A tyrosine on a β-strand of the target lay at the heart of the binding site, beside a helical surface of nonpolar and charged side chains. The target was a RelE/ParE family toxin of a type II toxin-antitoxin system from Campylobacterales, possibly a single domain of it, and the binder was a 123-residue nanobody. Nothing was tested at the bench, and all structures and outcomes are computed predictions.

Target sequence: MAMSYNIAYEKKVIKFLKKLAKSAPREFVKIDIFLNESLATCENPCTLPNAKHLQGFNDNRYRWRLGDYRIIGIVKNDTFQVIQIIKVAKRDENTYKGL

Starting nanobody: QVQLQESGGGLVQAGGSLRLSCAASGRILKPNVMGWFRQAPGKEREFVTAIKLNGGSTNYADSVKGRFTISRDNAKNTAYLQMNSLKPEDTAVYYCAGTLSLDARSESDFDYWGQGTQVTVSS

Computed backbone of the complex, before any changes:
Amino acid sequence: MAMSYNIAYEKKVIKFLKKLAKSAPREFVKIDIFLNESLATCENPCTLPNAKHLQGFNDNRYRWRLGDYRIIGIVKNDTFQVIQIIKVAKRDENTYKGL
Amino acid sequence: QVQLQESGGGLVQAGGSLRLSCAASGRILKPNVMGWFRQAPGKEREFVTAIKLNGGSTNYADSVKGRFTISRDNAKNTAYLQMNSLKPEDTAVYYCAGTLSLDARSESDFDYWGQGTQVTVSS
């Protein structure tokens, strides 16, 4: 089988994405396609062209750039390959707030 | 908003079989767990079964073990419920559900729901 990752979401990210699906459906579709057709199916999400390792954290934390949005997650390769999405936000001064 | 759609419900005689299907009715995020709940008239909605995307592990309510089998097609975000040896007590509206969490412990953990399909088992 090809390498793949399960995408998991923190509760506040789920709430944000559900709201986005209603308020900005085209942006929601772009994020969904990236998460479930690119990020989840690639061999190494950390080496994608839009990926950046976020230093200064005790975990394997990355940011993926997607148009005006930044997707922040923790890549876990323990028993199962999981990417835990901890934030989705528009690019601005608040992108990294509360990390 | 209804994001899942059940099919395959209907009227069947006791001892018979039905196969329920559940598919997304629009675009949804890929669920990590899909499952089935049911609600009989005058009763609270109850857990029937669920299957995890990762590892494919399953969980069944005691009342359906050995008679019902859950499966899923991960590529299509589709779940199936094979119901065998049906009893009048299985009569209920059956709901498909999915969650974006890695695990699901209660009904409130499910993020996507269907409208339900009626299953009626006559004696």
């Amino acid at each position: 089988m090809a390498m793949s990752y399960n995408i998991a979401y923190e509760k506040k990210v789920i709430k944000f994405l559900k709201k986005l699906a209603k308020s900005a459906p085209r942006e929601f579709v772009k994020i969904d396609i990236f998460l479930n057709e690119s990020l989840a199916t690639c061999e190494n999400p950390c080496t994608l062209p839009n990926a950046k390792h976020l230093q200064g954290f005790n975990d394997n934390r990355y940011r993926w750039r997607l148009g005006d949005y930044r997707i922040i997650g923790i890549v876990k390769n323990d028993t199962f390959q999981v990417i835990q999405i901890i934030k989705v936000a528009k690019r601005d001064e608040n992108t990294y707030k509360g990390l | 908003q209804v994001q899942l759609q059940e099919s395959g419900g209907g009227l069947v005689q006791a001892g018979g079989s039905l196969r329920l299907s559940c598919a997304a009715s629009g675009r949804i995020l890929k669920p990590n767990v899909m499952g089935w709940f049911r609600q009989a008239p005058g009763k609270e909605r109850e857990f029937v079964t669920a299957i995890k995307l990762n590892g494919g592990s399953t969980n069944y309510a005691d009342s359906v073990k050995g008679r019902f089998t859950i499966s899923r097609d991960n590529a299509k975000n589709t779940a199936y419920l094979q119901m065998n040896s049906l009893k009048p007590e299985d009569t209920a509206v059956y709901y498909c559900a999915g969650t974006l969490s890695l695990d699901a412990r209660s009904e409130s953990d499910f993020d996507y729901w269907g409208q339900g399909t009626q299953v009626t088992v006559s004696s």

Residues are numbered sequentially along each chain, not by an antibody scheme. At the start, the binder's Leu29 and Leu100 both lay against that tyrosine, target Tyr9. Each step edited the current lead, initially the starting nanobody, and was compared with it.

## Step 1: Leu29Tyr

Leu29Tyr in CDR1 was predicted to be tolerated, and the lead was unchanged. Leucine had packed against target Tyr9, Leu17, Phe28 and Asp32, whereas tyrosine only grazed target Asn36. New contacts elsewhere may have compensated: binder Ile28 met target Asn36, binder Leu53 met target Asn6, and binder Leu100 formed a backbone-to-backbone hydrogen bond with Tyr9.

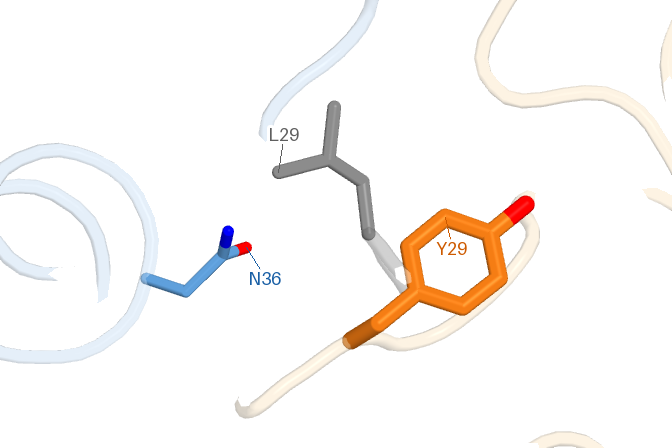
Leu29Tyr near target Asn36, with the old binder laid onto the new pose, the old side chain gray, the new one orange and target residues blue. These views use one predicted model apiece and draw its polar contacts as dashes; the text goes by what most predictions agree on, which may be fewer bonds.

## Step 2: Asp111Ala

Asp111Ala in CDR3 was predicted to be severely damaging. Aspartate had held target Lys18 through a salt bridge and a backbone hydrogen bond, and the variant could not be placed reliably on the target. Removing the carboxylate probably cost the loop a favorable partner for the positive lysine.

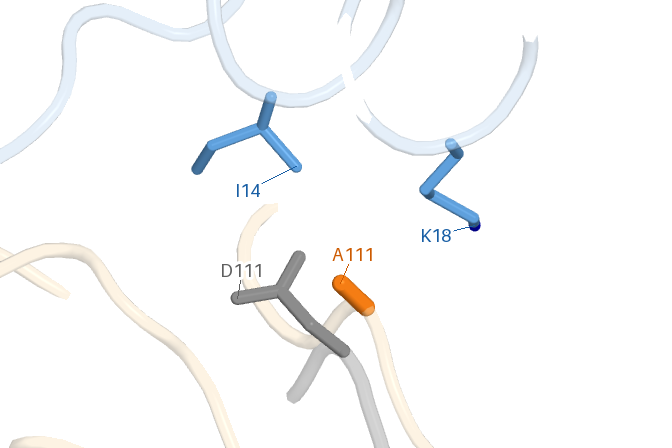
Asp111Ala with target Ile14 and Lys18.

## Step 3: Glu107Asp

Glu107Asp left the ranking essentially unchanged and was not kept. Neither side chain at this CDR3 position touched the target consistently, so shortening it while retaining the charge had little to disturb.

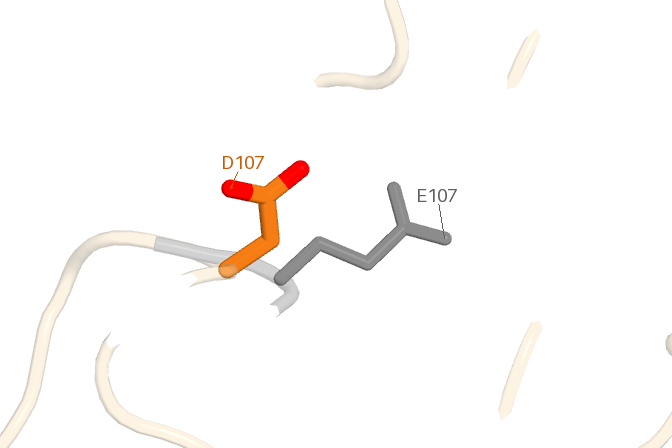
Glu107Asp, with no target residue close enough to be drawn.

## Step 4: Leu29Met/Asn32Leu

Leu29Met/Asn32Leu was predicted to destabilize the complex greatly, and no dependable binding geometry emerged. Binder Leu29 had occupied the largely nonpolar patch around target Tyr9 and Phe28, while binder Asn32 had hydrogen-bonded to the backbone of target Ile7. A leucine side chain cannot make that bond, a plausible cost, but the two CDR1 edits were not separated.

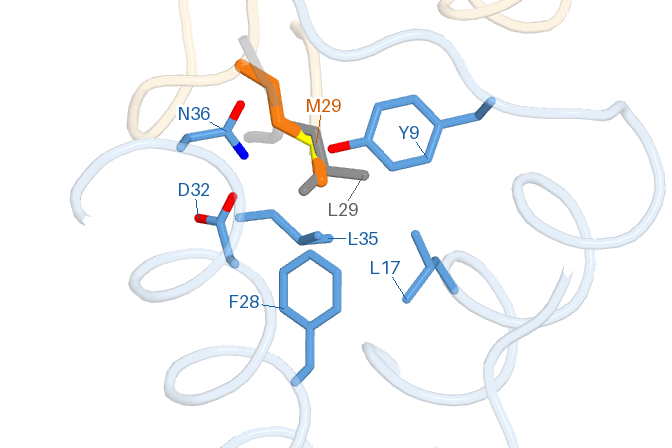
Leu29Met with target Tyr9, Leu17, Phe28 and Asp32 among the surrounding residues.

## Step 5: Arg27Gly/Asp111Tyr

Arg27Gly/Asp111Tyr ranked far lower, and its position on the target was uncertain. Binder Arg27 in CDR1 had rested on target Val29 and paired with target Asp32, and binder Asp111 had paired with target Lys18. Neither replacement could form a salt bridge. Step 2 suggested that losing Asp111 might suffice, leaving the effect of glycine unknown.

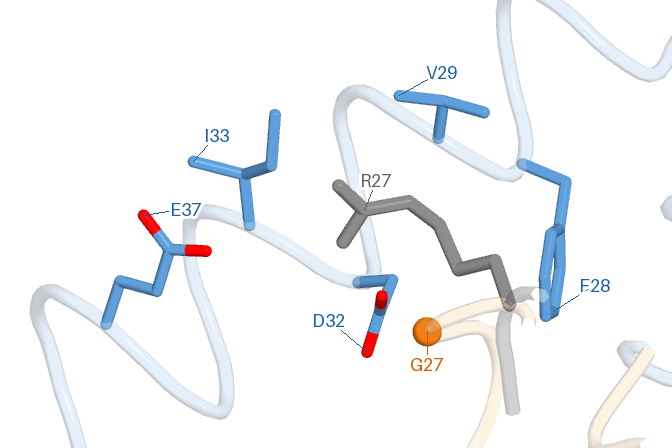
Arg27Gly near target Phe28, Val29 and Asp32, with the variant laid onto the earlier design's pose.

## Step 6: Asp111Trp

The predicted effect of Asp111Trp was negative. The aspartate's bonds to target Lys18 gave way to a complex that could not be modelled with confidence. Small and aromatic replacements had both fared poorly, which pointed to the missing acidic group more than to size.

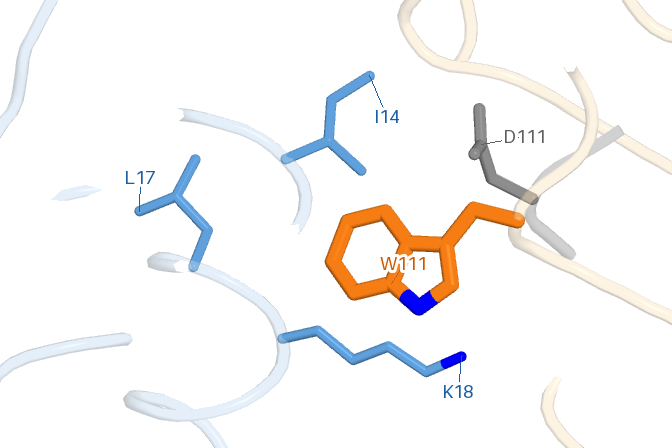
Asp111Trp with target Ile14, Leu17 and Lys18.

## Step 7: Arg27Leu/Asn54Arg

Arg27Leu/Asn54Arg was predicted to strengthen binding and became the current lead. Binder Leu27 gave up the arginine's salt bridge to target Asp32 but packed against Pro25 and Phe28 as well as Val29, a nonpolar helical patch suited to leucine. In CDR2, Arg54 retained the asparagine's contact with target Asn6 and added packing and a hydrogen bond with target Ser4. Either edit, or both, could have produced the gain.

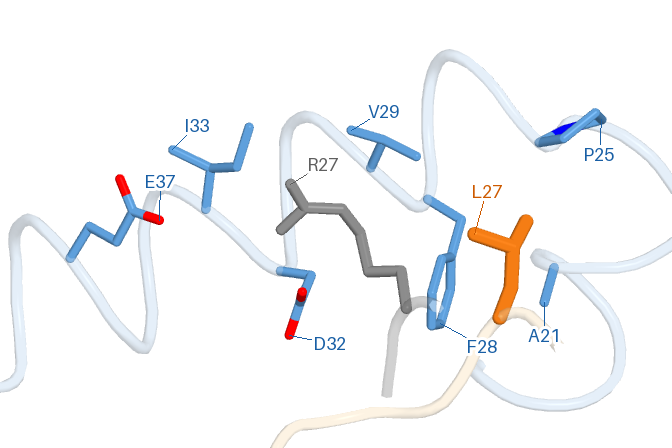
Arg27Leu with target Pro25, Phe28, Val29 and Asp32 among the surrounding residues.

## Step 8: Arg54Leu

Arg54Leu ranked about level with the current lead, which kept arginine. Leucine lost target Ser4, stayed on Asn6 and reached Phe80. The binder shifted, its Gln1 meeting target Lys18 and Ala21 and its Leu100 forming the backbone bond with Tyr9. Meanwhile binder Leu27, Leu29 and Leu102 left target Pro25, Leu17 and Asn6, respectively. The bond to Ser4 therefore appeared dispensable.

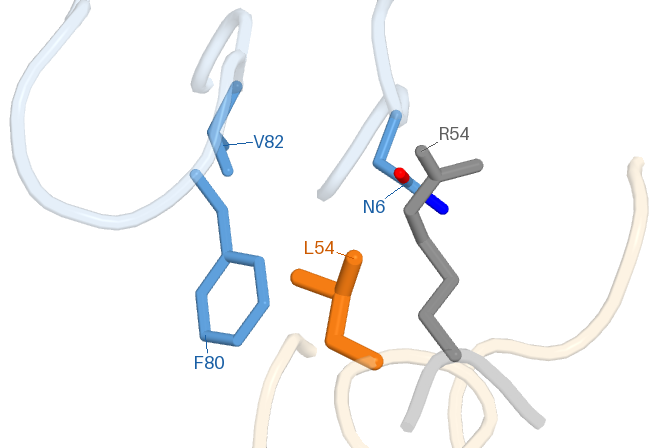
Arg54Leu near target Asn6, Phe80 and Val82, with the old binder laid onto the new pose.

## Step 9: Ser101Gln

Ser101Gln in CDR3 was predicted to be advantageous and was carried forward. Serine had made no lasting contact, whereas the longer glutamine lay against target Lys11. The binder also moved: its Ser108 backbone hydrogen-bonded to Lys11, Leu100 gained the backbone bond with Tyr9, and Arg54 reached target Phe80. Closer engagement of CDR3 apparently outweighed the loss of the Arg54 bond to target Ser4 and of CDR1 packing on target Pro25 and Leu17.

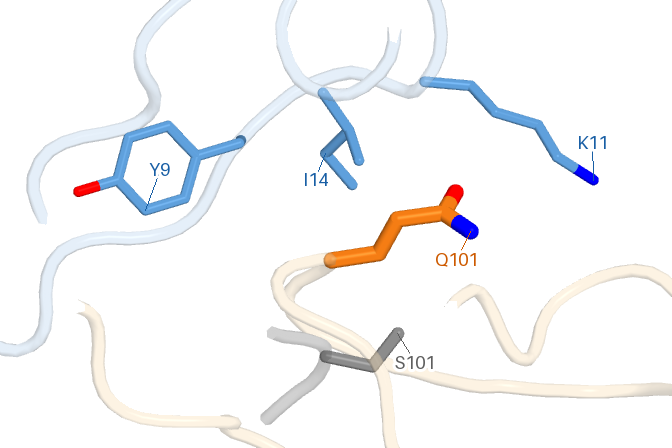
Ser101Gln with target Tyr9, Lys11 and Ile14.

## Step 10: Asn32Trp/Gly55Phe

Asn32Trp/Gly55Phe was predicted to weaken binding substantially. Tryptophan packed on target Asn6 in place of the hydrogen bond to the Ile7 backbone. In CDR2, phenylalanine covered target Asn6 and Phe80, where glycine had only brushed Phe80. Binder Leu29 regained target Leu17 as the nanobody shifted, but binder Arg54 left Phe80, and binder Ser108 and Asp109 lost their hydrogen bond and salt bridge to target Lys11. The added bulk may have displaced these polar contacts, though neither edit could be blamed alone.

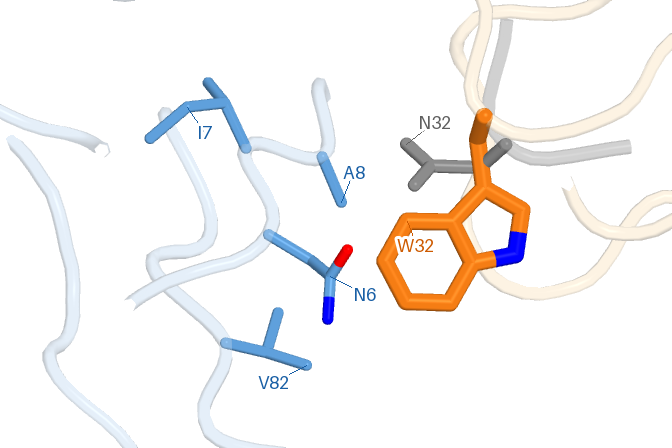
Asn32Trp with target Asn6, Ile7, Ala8 and Val82.

## Step 11: Ser106Lys

Ser106Lys ranked lower. This CDR3 position had no persistent target contact before or after, so the cause was probably indirect. Binder Asn32 gained a hydrogen bond to target Asn6, but binder Asp109 lost its salt bridge to target Lys11. The added positive charge may have competed for the aspartate or been unfavorable near the target's lysines.

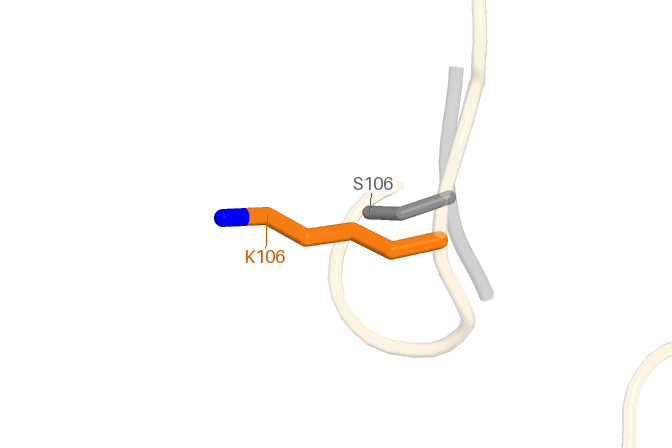
Ser106Lys, with no target residue near enough to be shown.

## Step 12: Gly55Thr/Tyr112Phe

Gly55Thr/Tyr112Phe was predicted to be neutral and was not adopted. Threonine lost the glycine's marginal contact with target Phe80. In CDR3, phenylalanine preserved the tyrosine's packing on target Lys18 and also touched target Ile14. The ring thus seemed more important than its hydroxyl, although the paired edits could have offset each other.

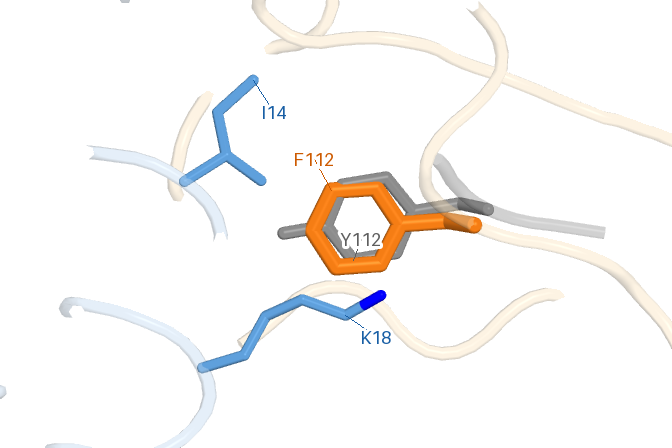
Tyr112Phe with target Ile14 and Lys18.

## Step 13: Leu100Phe

Leu100Phe in CDR3 had a strongly negative predicted effect. Leucine had packed against target Tyr9 and Ile14 while its backbone bonded to that of Tyr9, but the variant found no convincing placement. A rigid ring was probably too large for a spot where the two main chains approached so closely.

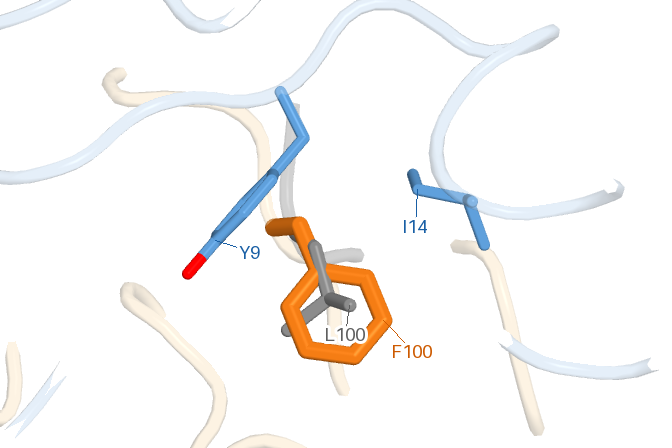
Leu100Phe with target Tyr9 and Ile14.

## Step 14: Gly55Asp/Leu100Thr

Gly55Asp/Leu100Thr was predicted to be highly damaging, and its binding geometry remained unresolved. The edits put a charge where glycine had skimmed target Phe80, and a polar, β-branched side chain where leucine had met target Tyr9 and Ile14. Either could have been a poor match for its nonpolar neighbors.

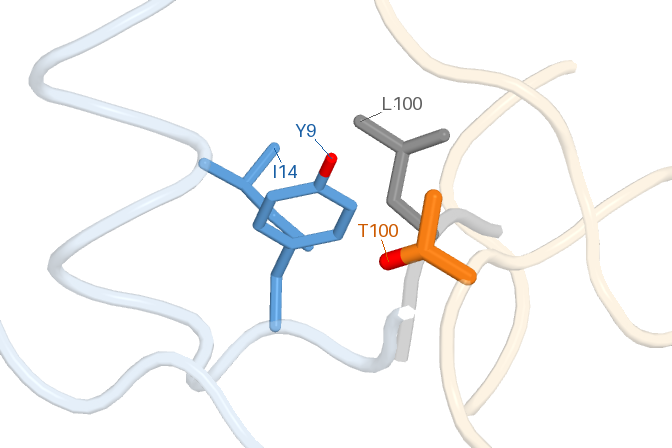
Leu100Thr with target Tyr9 and Ile14.

## Step 15: Tyr112Trp

Tyr112Trp ranked far below the current lead. Tryptophan packed on target Lys18 just as tyrosine had, so the contacts did not explain the drop. The larger ring may have been difficult to accommodate.

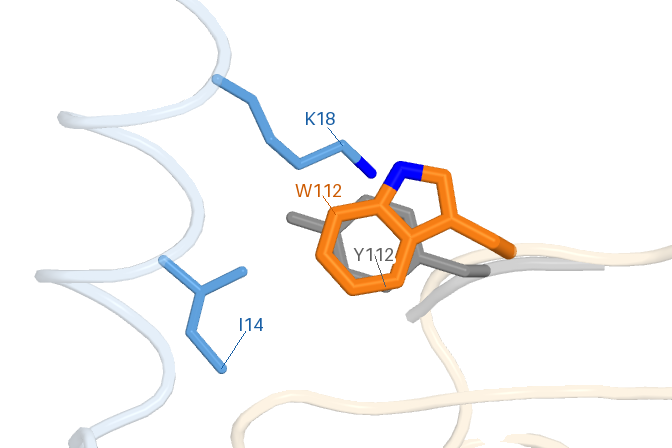
Tyr112Trp with target Ile14 and Lys18.

## Step 16: Leu53Ile

Leu53Ile in CDR2 was predicted to be tolerated, with no change of lead. Both isomers made only glancing contact with target Asn6, consistent with a peripheral position indifferent to this change in branching.

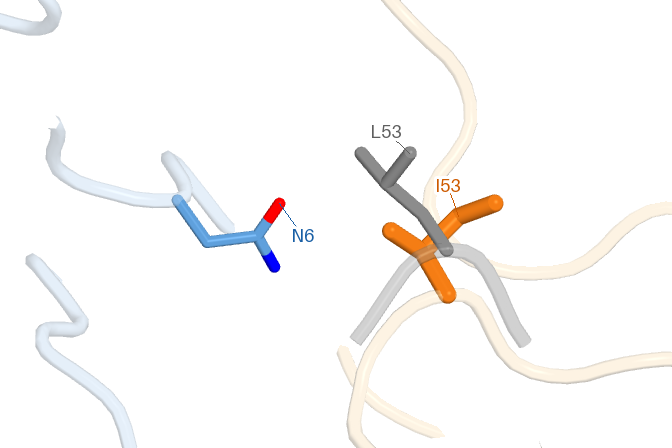
Leu53Ile with target Asn6.

## Step 17: Leu100Ala

Leu100Ala was predicted to stabilize the complex greatly and became the current lead. Alanine kept both the backbone bond with target Tyr9 and the packing on Tyr9 and Ile14. CDR1 gained contacts, with Leu27 settling on target Pro25 and Val29 and Leu29 reaching Ile14. A methyl group probably let the binder seat more closely than leucine or phenylalanine allowed, without the polarity or branching of threonine.

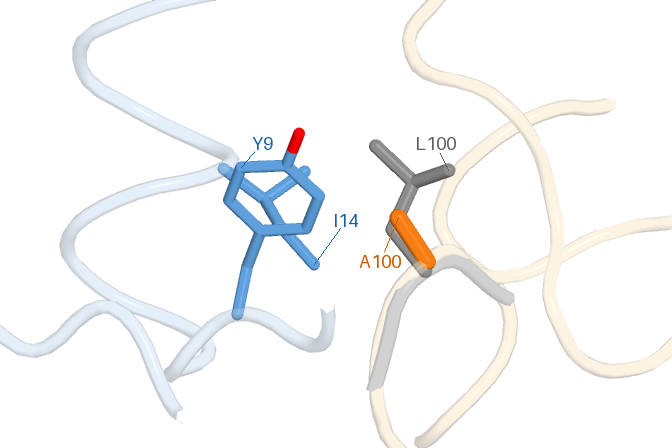
Leu100Ala with target Tyr9 and Ile14.

## Step 18: Tyr112Leu

Tyr112Leu was predicted to weaken binding. Leucine scarcely reached target Lys18, on which tyrosine had packed, and binder Leu27 lost target Pro25 and Val29. Binder Asp111 regained a salt bridge with Lys18, but this did not compensate. Together with steps 12 and 15, the result suggested that a single flat ring fitted best along the lysine.

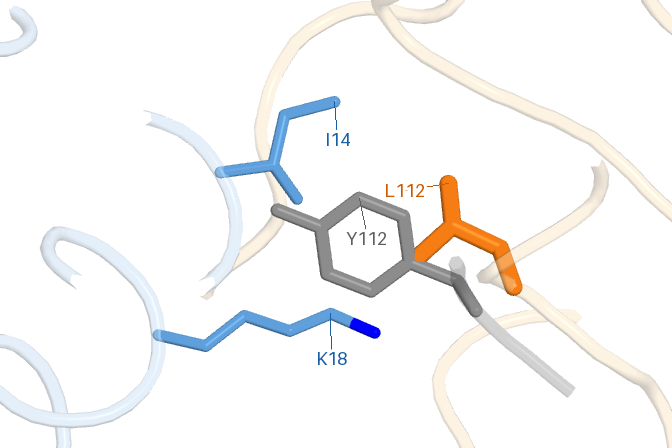
Tyr112Leu with target Ile14 and Lys18.

## Final design and site preferences

The best design was the lead from step 17, carrying Arg27Leu/Asn54Arg/Leu100Ala/Ser101Gln. It ranked far higher than the starting nanobody, and its interface was predicted with confidence.

Final nanobody: QVQLQESGGGLVQAGGSLRLSCAASGLILKPNVMGWFRQAPGKEREFVTAIKLRGGSTNYADSVKGRFTISRDNAKNTAYLQMNSLKPEDTAVYYCAGTAQLDARSESDFDYWGQGTQVTVSS

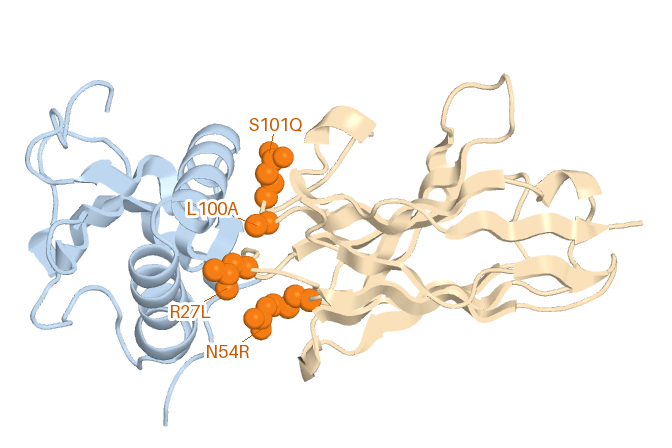
The whole final complex, with the target pale blue, the binder pale orange and the side chains that differ from the start as orange spheres.

Along the target's strands, the predictions favored alanine at binder position 100, with its backbone bonded to Tyr9, and asparagine at 32, bonded to Asn6 and the Ile7 backbone. Asn32 was only ever replaced alongside another edit. Binder Leu102, never varied, covered target Ala8 and Val82, while position 54 accepted arginine or leucine beside Asn6.

On the target's helices, the favored design placed Leu27 against Pro25, Phe28 and Val29, and Leu29 against Ile14, Leu17, Phe28 and the adjacent Tyr9, although tyrosine at 29 was tolerated early on. Target Lys11 was met by binder Gln101 and the Ser108 backbone. Beside target Lys18, the predictions favored tyrosine or possibly phenylalanine at 112 and aspartate at 111, even though its salt bridge was absent from the final model.

The predictions argued against bulk at binder position 100, replacement of Asp111, tryptophan or leucine at 112, and lysine at 106. Less certainly, they also disfavored giving up the hydrogen bonding of Asn32.